Biochemist: The target is a DciA family protein from Burkholderiales: MSITLKTPMNMQQAMHGSPMLAQLMRMAEETRACMAVIRPLLPAALRGAVRPGPMQDGTWCLLIAHTAAAAKLRQLAPALLAALRAKGHEVQTLRFKVQPPPDSKIQEKTRWP

The starting binder is: SGPLVFLAELLELMLAAGHPKAVKLLKAFLDGVHKYAKSISREDRREVLRILQRIIKFKPVKEDPEAMRKIKAVIKLLKKLL

In silico complex, binder last:
């Protein structure tokens, strides 16, 4: 298979020259790892409604497509946190931020937990 | 979609939550995208553009002249390359 020109390789080079971009990538990698732990625990109907957000000070923020899904996920939070802890992740709190379907409206500002 | 789209989505969430590092990380992200825009797939460029068009509206971005200059330049470049 021929090597194709892909964005990840050029962005990898940019990251070596930028400590801040490297920090963003580490945050993303940690978030993906946590998502991999919880995704199997989600009902199939909810998996498409959940997107991982950043983690700060033991709080992991999840972006949720609509209010009904967020309510269901809040009911699941203790089990999700237990699974994360069992895998060695230092997550103390889950935050669920509802983000409506894509549109041009300005996002409602929320306080960082 | 690729890691770049995920990074843009993370930045949007950080801005929405008022994360103290959001604008500084955004500026570094914009520098990387600007430098390597042609190496990003067309689909990822389209998705990053949509996200940046939302990001530009956040108050911490509007209040940082350097961030506004960078994000406008990247938006213009990505539109040209679609």
């Amino acid at each position: 298979m021929s090597i194709t020109l892909k964005t990840p390789m050029n962005m990898q080079q940019a990251m070596h020259g930028s400590p801040m971009l490297a920090q963003l990538m580490r945050m993303a990698e940690e978030t993906r790892a946590c998502m991999a732990v919880i995704r199997p625990l989600l009902p199939a109907a909810l998996r498409g409604a959940v997107r991982p957000g950043p983690m700060q000070d033991g709080t992991w923020c999840l972006l949720i497509a609509h209010t009904a899904a967020a309510a269901k996920l809040r009911q699941l939070a203790p089990a999700l946190l237990a699974a994360l802890r069992a895998k060695g992740h230092e997550v103390q709190t889950l935050r669920f931020k509802v983000q409506p379907p894509p549109d041009s409206k300005i996002q409602e500002k929320t306080r960082w937990p | 979609s690729g890691p770049l789209v995920f990074l843009a989505e993370l930045l949007e969430l950080m801005l929405a939550a008022g994360h103290p590092k959001a604008v500084k990380l955004l500026k570094a992200f914009l520098d990387g995208v600007h430098k390597y825009a042609k190496s990003i797939s067309r689909e990822d460029r389209r998705e990053v553009l949509r996200i940046l068009q939302r990001i530009i509206k956040f108050k911490p971005v509007k209040e940082d002249p350097e961030a506004m200059r960078k994000i406008k330049a990247v938006i213009k470049l990505l539109k040209k390359l679609l």

Structural biologist: The structures and binding effects are computed rather than measured, so they may be mistaken.

Biochemist: Take A17S, H19D and F58H. Binder His19 lies against target Gln56 and hydrogen-bonds to it, while binder Ala17 and Phe58 have no consistent contacts. Do these changes hurt binding?

Structural biologist: Yes, predicted binding weakens, and no reliable bound arrangement emerges. Losing the histidine's contact could matter, but the three effects can't be separated. The start remains the working design.

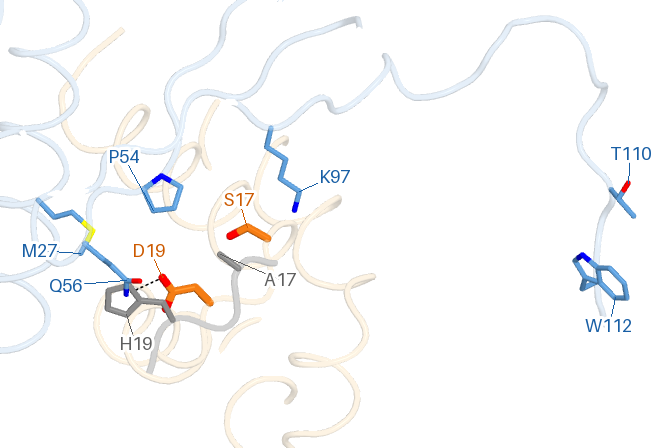
H19D and A17S near target Pro54 and Gln56, with old side chains gray, new ones orange and target residues blue. Here and below, any dashes link polar atoms that lie close in one sampled model; the text follows the consensus of the predictions, so the two can differ.

Biochemist: Binder Leu4 touches target Met11, binder Leu13 touches target Gly53, Pro54 and Cys61, and binder Phe58 has no partner. L4W, L13F and F58Y would impair recognition. True?

Structural biologist: Not true; predicted recognition improves greatly, and this becomes the working design. The binder shifts, and its Trp4 hydrogen-bonds to target Asn10 while covering Met11 and Ala14. Its Phe13 adds target Leu62, Leu63 and Trp112, whereas its Tyr58 only grazes target Gln107. Binder Pro3 and Leu7 also reach target Met11. The larger rings probably fill the interface better, though this design alone can't divide the credit.

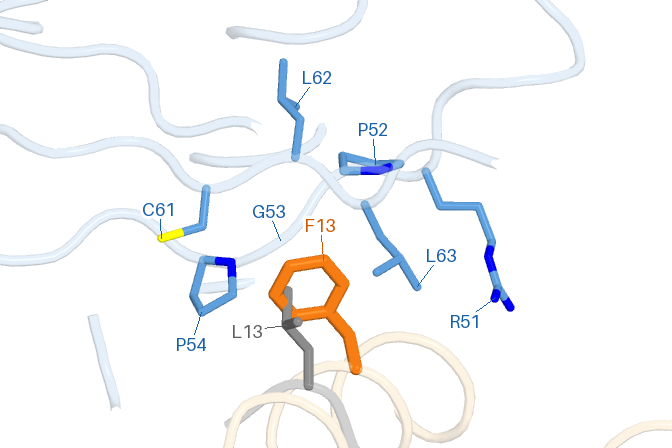
L13F beside target Gly53, Pro54, Cys61, Leu62 and Leu63.

Biochemist: Binder Phe6 meets target Ala28 and Arg32, binder Pro20 meets target Trp112, and binder Leu25 meets target Met20 and Leu24. Could F6Y, P20Q and L25Y boost affinity?

Structural biologist: No, it is expected to stay level, so they aren't kept. Binder Tyr6 and Tyr25 hydrogen-bond to target Thr31 and Gln23, respectively, but binder positions 17 and 20 lose target Trp112. Gains and losses may cancel.

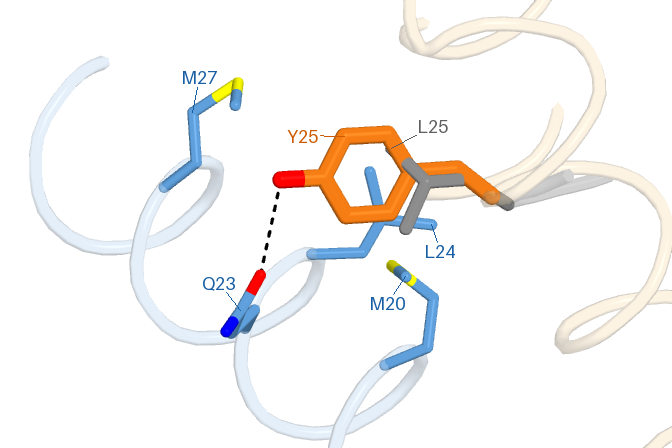
L25Y among target Met20, Gln23, Leu24 and Met27.

Biochemist: Binder Lys21 just brushes target Gln23. Does K21E hurt binding?

Structural biologist: No, predicted binding is essentially unchanged. The glutamate finds no partner, and binder Ala28 loses target Leu21. The position seems too peripheral for charge reversal to matter. Lysine stays.

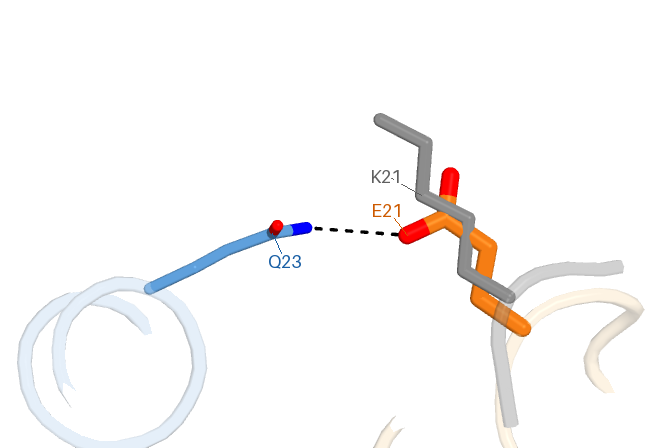
K21E near target Gln23.

Biochemist: Binder Lys57, in the third helix, has no lasting contact. K57R would impair recognition. True?

Structural biologist: Not true; modelled recognition stays steady. The arginine forms a salt bridge with target Asp103, and binder Glu12 forms another with target Arg51. Competition from water may leave these pairs worth little. The change isn't kept.

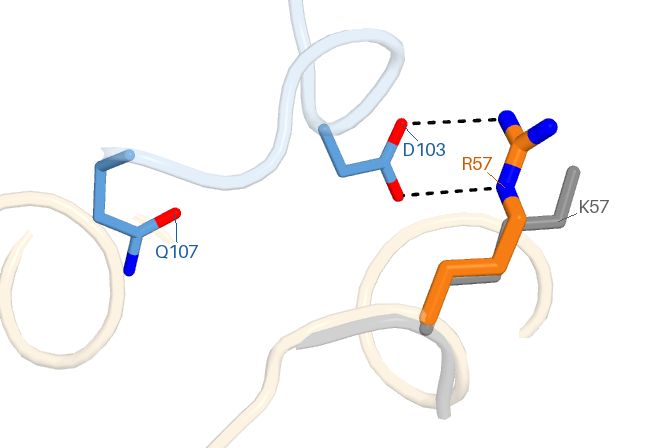
K57R near target Asp103 and Gln107.

Biochemist: Binder Leu25 rests on target Met20 and Leu24. Could L25H strengthen binding?

Structural biologist: No, the prediction stays level. Histidine keeps both contacts, adds target Gln23 and hydrogen-bonds to the backbone of target Met20. That bond may only repay the cost of stripping water from a polar ring. Leucine remains.

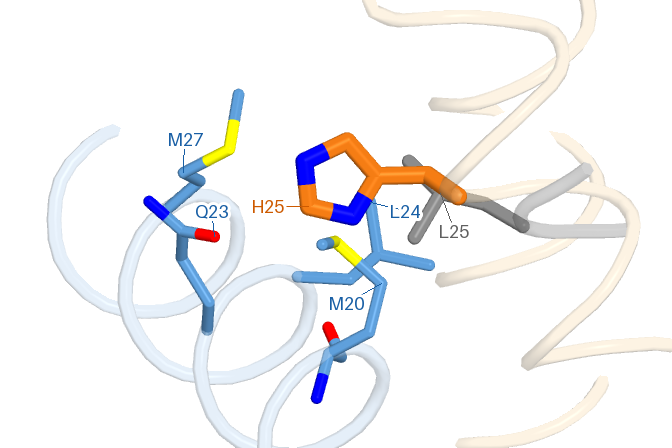
L25H beside target Met20, Gln23 and Leu24.

Biochemist: Binder Leu11, in the first helix, sits against target Leu24. Does L11R hurt binding?

Structural biologist: Yes, predicted binding suffers badly, and the binder can't be placed with confidence. A long, charged side chain probably disrupts a snug hydrophobic contact. The working design keeps leucine.

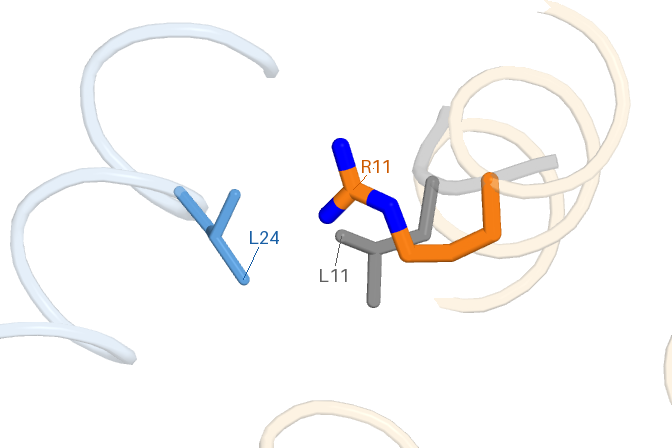
L11R beside target Leu24.

Biochemist: Binder Trp4 hydrogen-bonds to target Asn10 and covers target Met11 and Ala14. W4S would impair recognition. True?

Structural biologist: True, recognition is predicted to weaken. Serine makes no stable contact, and binder Pro3 and Leu7 lose target Met11 too. Bulk here seems to seat this end of the helix, so tryptophan stays.

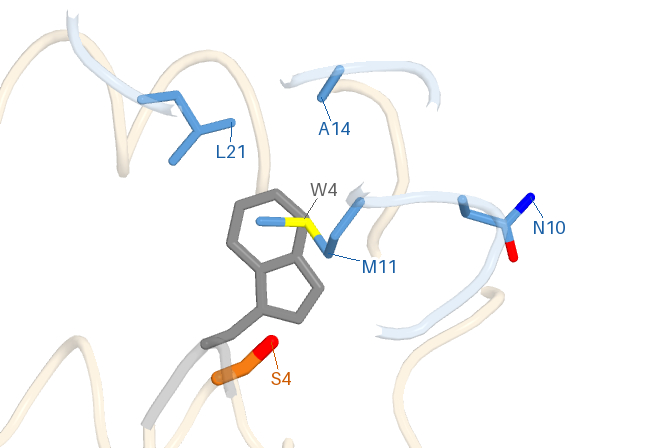
W4S near target Asn10, Met11, Ala14 and Leu21.

Biochemist: Binder Phe13 lies across the target's strands at Gly53, Pro54 and Cys61 through Leu63, and touches target Trp112. Could F13R boost affinity?

Structural biologist: Yes, predicted affinity rises, and Arg13 joins the working design. It touches fewer target residues, Pro52 and Leu63, but hydrogen-bonds to that proline's backbone. Binder Ala16 also gains a backbone hydrogen bond to target Lys97. These strands may reward polar bonding more than broad hydrophobic cover.

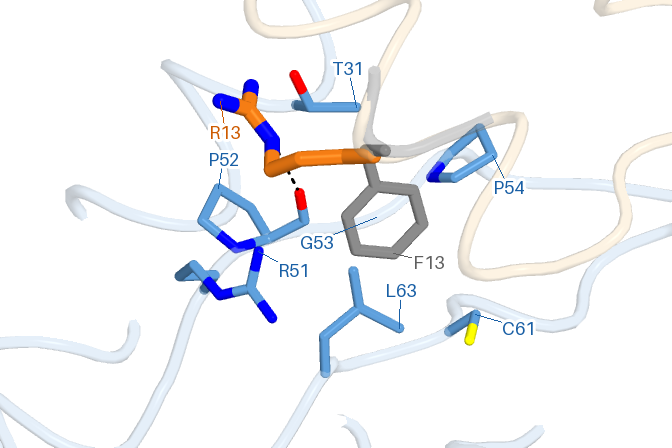
F13R beside target Arg51, Pro52, Pro54 and Leu63.

Biochemist: Binder Trp4 now touches target Leu21 as well as Asn10, Met11 and Ala14. Does W4F hurt binding?

Structural biologist: No, computed binding hardly moves, although phenylalanine keeps only target Met11. Given the serine result, a hydrophobic ring against that methionine probably matters more than the hydrogen bond. Tryptophan is retained.

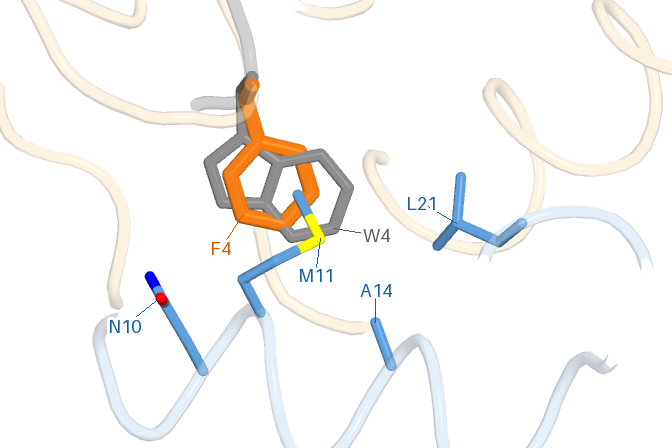
W4F near target Asn10, Met11, Ala14 and Leu21.

Biochemist: Binder Glu47, in the third helix, has no regular target partner. E47R would impair recognition. True?

Structural biologist: Not true; predicted recognition holds. Arginine finds no partner either, which probably explains why reversing the charge does so little. It isn't adopted.

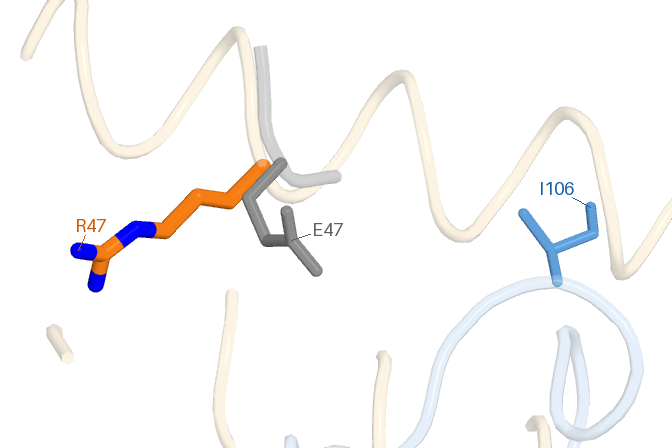
E47R with target Ile106.

Biochemist: Could shortening that same unengaged glutamate, with E47D, boost binding?

Structural biologist: No, binding is expected to stay level. Aspartate also stays off the target. Binder Glu12 gains target Pro102 and binder Ser39 loses its packing against target Asn10, with no apparent net effect. Glutamate stays.

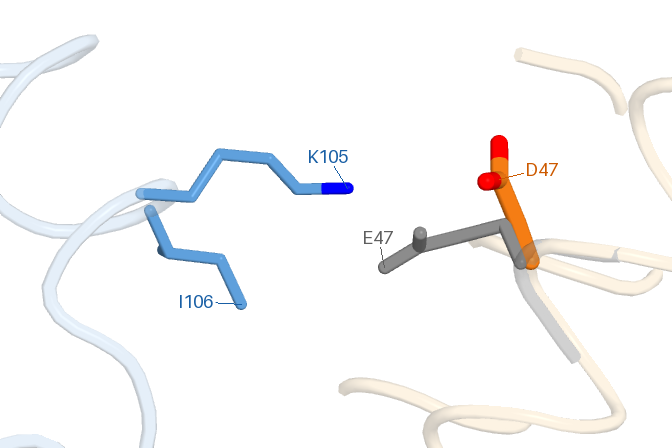
E47D with target Lys105 and Ile106.

Biochemist: Binder Leu11 touches target Leu24, binder Ala17 skims the target's strands around Cys61, Arg95 and Lys97, and binder Pro20 meets target Gln56. Do L11R, A17R and P20D hurt binding?

Structural biologist: Yes, severely in the prediction, leaving no dependable placement, so all are dropped. L11R was very damaging alone and could account for this, which leaves the other two unjudged.

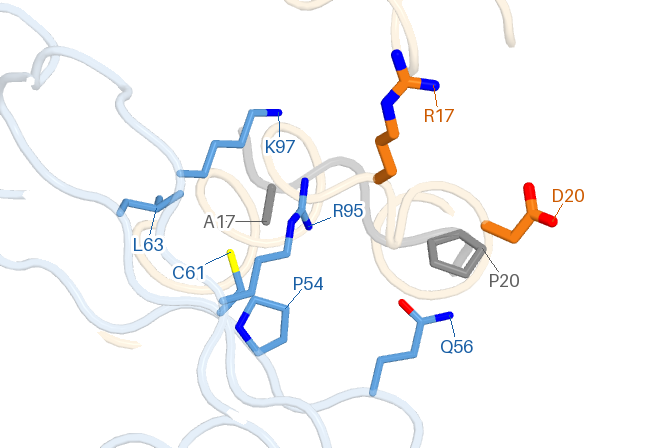
A17R and P20D laid onto the earlier design's pose, near target Gln56, Cys61, Arg95 and Lys97.

Biochemist: E47I makes the binder's noncontacting Glu47 hydrophobic. That would impair recognition. True?

Structural biologist: Not true; modelled recognition is steady. Isoleucine doesn't engage the target, and binder Ser39 again loses packing against target Asn10. Binding seems indifferent to the chemistry at position 47, and the working design stands.

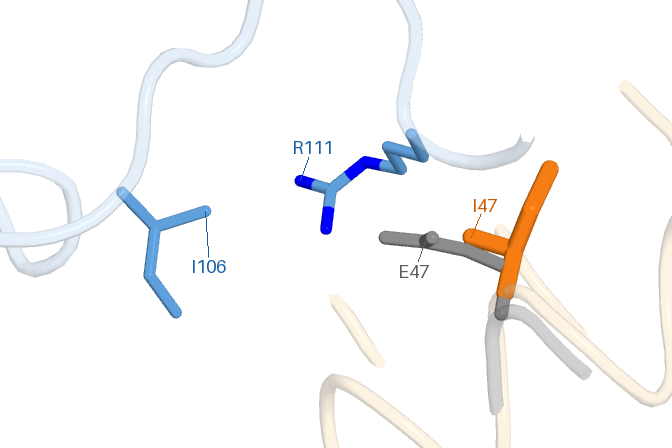
E47I with target Ile106 and Arg111.

Biochemist: Binder Leu10 contacts Met27 and Ala28 on a target helix. Could L10Y boost affinity?

Structural biologist: Yes, predicted binding improves, and the change is carried forward. Tyrosine keeps both contacts and adds target Leu24, Thr31 and Pro54, although binder Met14 loses target Met27. Its longer reach probably helps by bridging the target's helix and neighbouring strand.

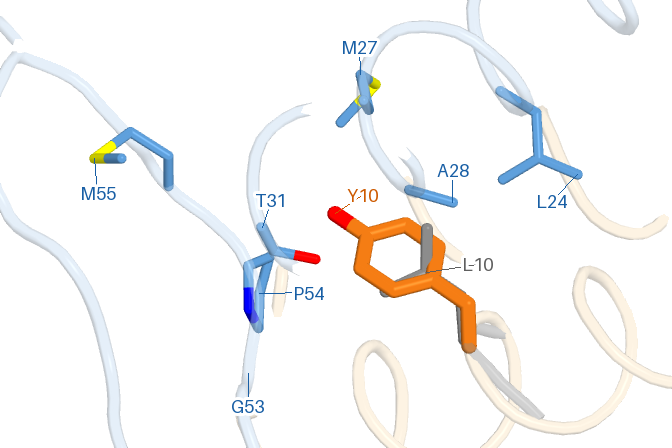
L10Y among target Leu24, Met27, Ala28, Thr31 and Pro54.

Biochemist: Binder Phe6 now lies along target Met25, Ala28, Glu29 and Arg32. Does F6Q hurt binding?

Structural biologist: No, predicted binding is about the same. Glutamine trades that packing for a hydrogen bond to target Arg32, which may compensate. Phenylalanine stays.

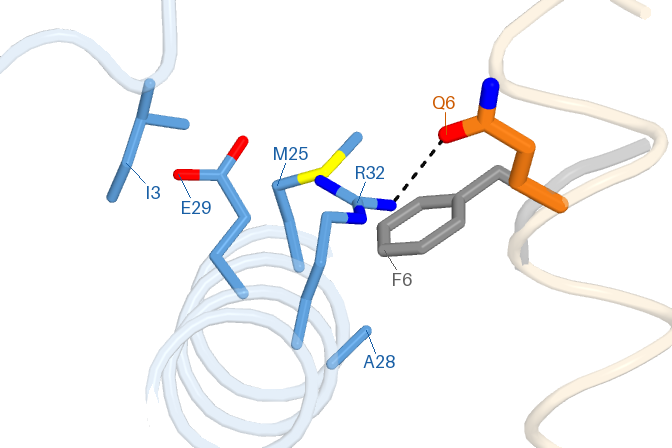
F6Q near target Met25, Ala28, Glu29 and Arg32.

Biochemist: Binder Tyr10 bridges the target's helix and strand, binder Arg13 bonds to target Pro52, and binder Asp44 has no steady partner. Y10F, R13N and D44E would impair recognition. True?

Structural biologist: Not true; computed recognition holds steady. Phenylalanine keeps the tyrosine's contacts, suggesting the hydroxyl is dispensable. Asparagine preserves the bond to the backbone of target Pro52 and adds one to target Arg51, so hydrogen bonding may count for more than charge. The glutamate stays unengaged. None is adopted.

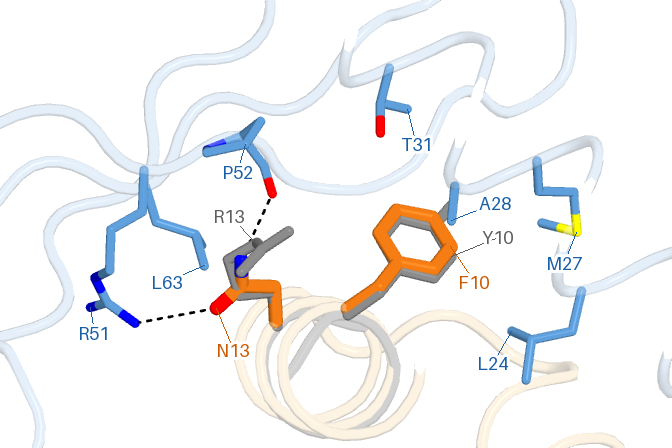
Y10F and R13N near target Met27, Thr31, Arg51, Pro52 and Leu63.

Biochemist: Binder Phe6 and Tyr10 flank target Ala28, while binder Ala16 touches target Gln99 and bonds through its backbone to target Lys97. Could F6I, Y10M and A16E boost binding?

Structural biologist: No, it is predicted to stay level, so these aren't kept. Isoleucine touches only target Arg32, and methionine keeps the tyrosine's partners except target Thr31. Glutamate adds a salt bridge to target Arg51 and contacts with target Leu63 and Pro102, perhaps offsetting thinner packing on the helix.

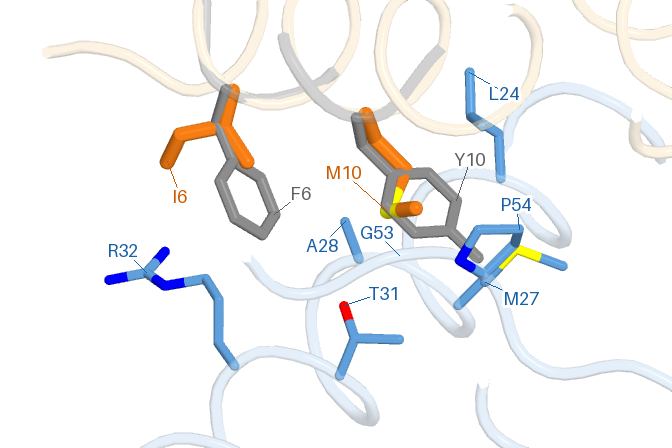
Y10M and F6I near target Leu24, Met27, Arg32 and Pro54.

Biochemist: Binder Phe29, in the second helix, rests on target Leu21 and Leu24, while binder Glu47 and Met68 lack stable contacts. Do F29Y, E47K and M68Y hurt binding?

Structural biologist: No, predicted binding is essentially unchanged, probably because binder Tyr29 preserves the ring's contacts and the other two remain off the target. The working design stands.

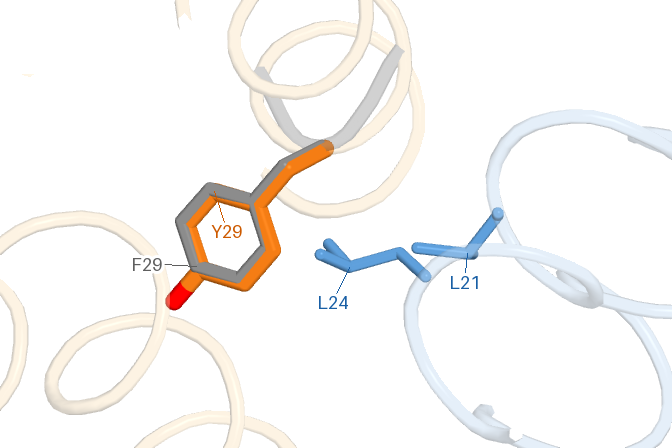
F29Y beside target Leu21 and Leu24.

Biochemist: Which design comes out best overall?

Structural biologist: The one carrying L4W, L10Y, L13R and F58Y, predicted to bind far better than the start and with a confidently modelled interface: SGPWVFLAEYLERMLAAGHPKAVKLLKAFLDGVHKYAKSISREDRREVLRILQRIIKYKPVKEDPEAMRKIKAVIKLLKKLL

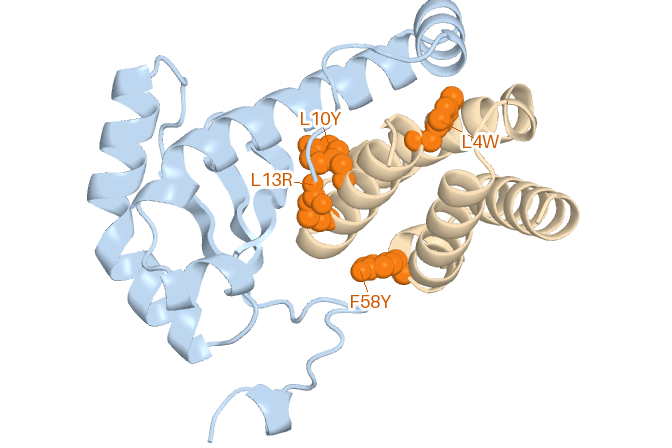
The whole final complex, with the target pale blue, the binder pale orange and side chains that differ from the start as orange spheres.

Biochemist: So what does this target want from a binder?

Structural biologist: The predictions favor an interface carried mainly by the binder's first helix. Position 4 suits an aromatic ring against target Met11, and position 11 a leucine against target Leu24. Position 10 suits a long, largely hydrophobic side chain spanning target Leu24 and Pro54, and position 13 a hydrogen-bond donor for the backbone of target Pro52. Tyrosine and arginine fill those two roles, with phenylalanine or methionine at 10 and asparagine at 13 tolerated alongside other changes. From the second helix, binder Leu25 and Phe29 cover the hydrophobic patch around target Met20, Leu21 and Leu24.

Binder positions 6, 21, 25 and 47 appear permissive, and extra salt bridges bring no clear predicted gain. The predictions argue against a small polar residue at 4, against combining A17S, H19D and F58H, and most strongly against arginine at 11.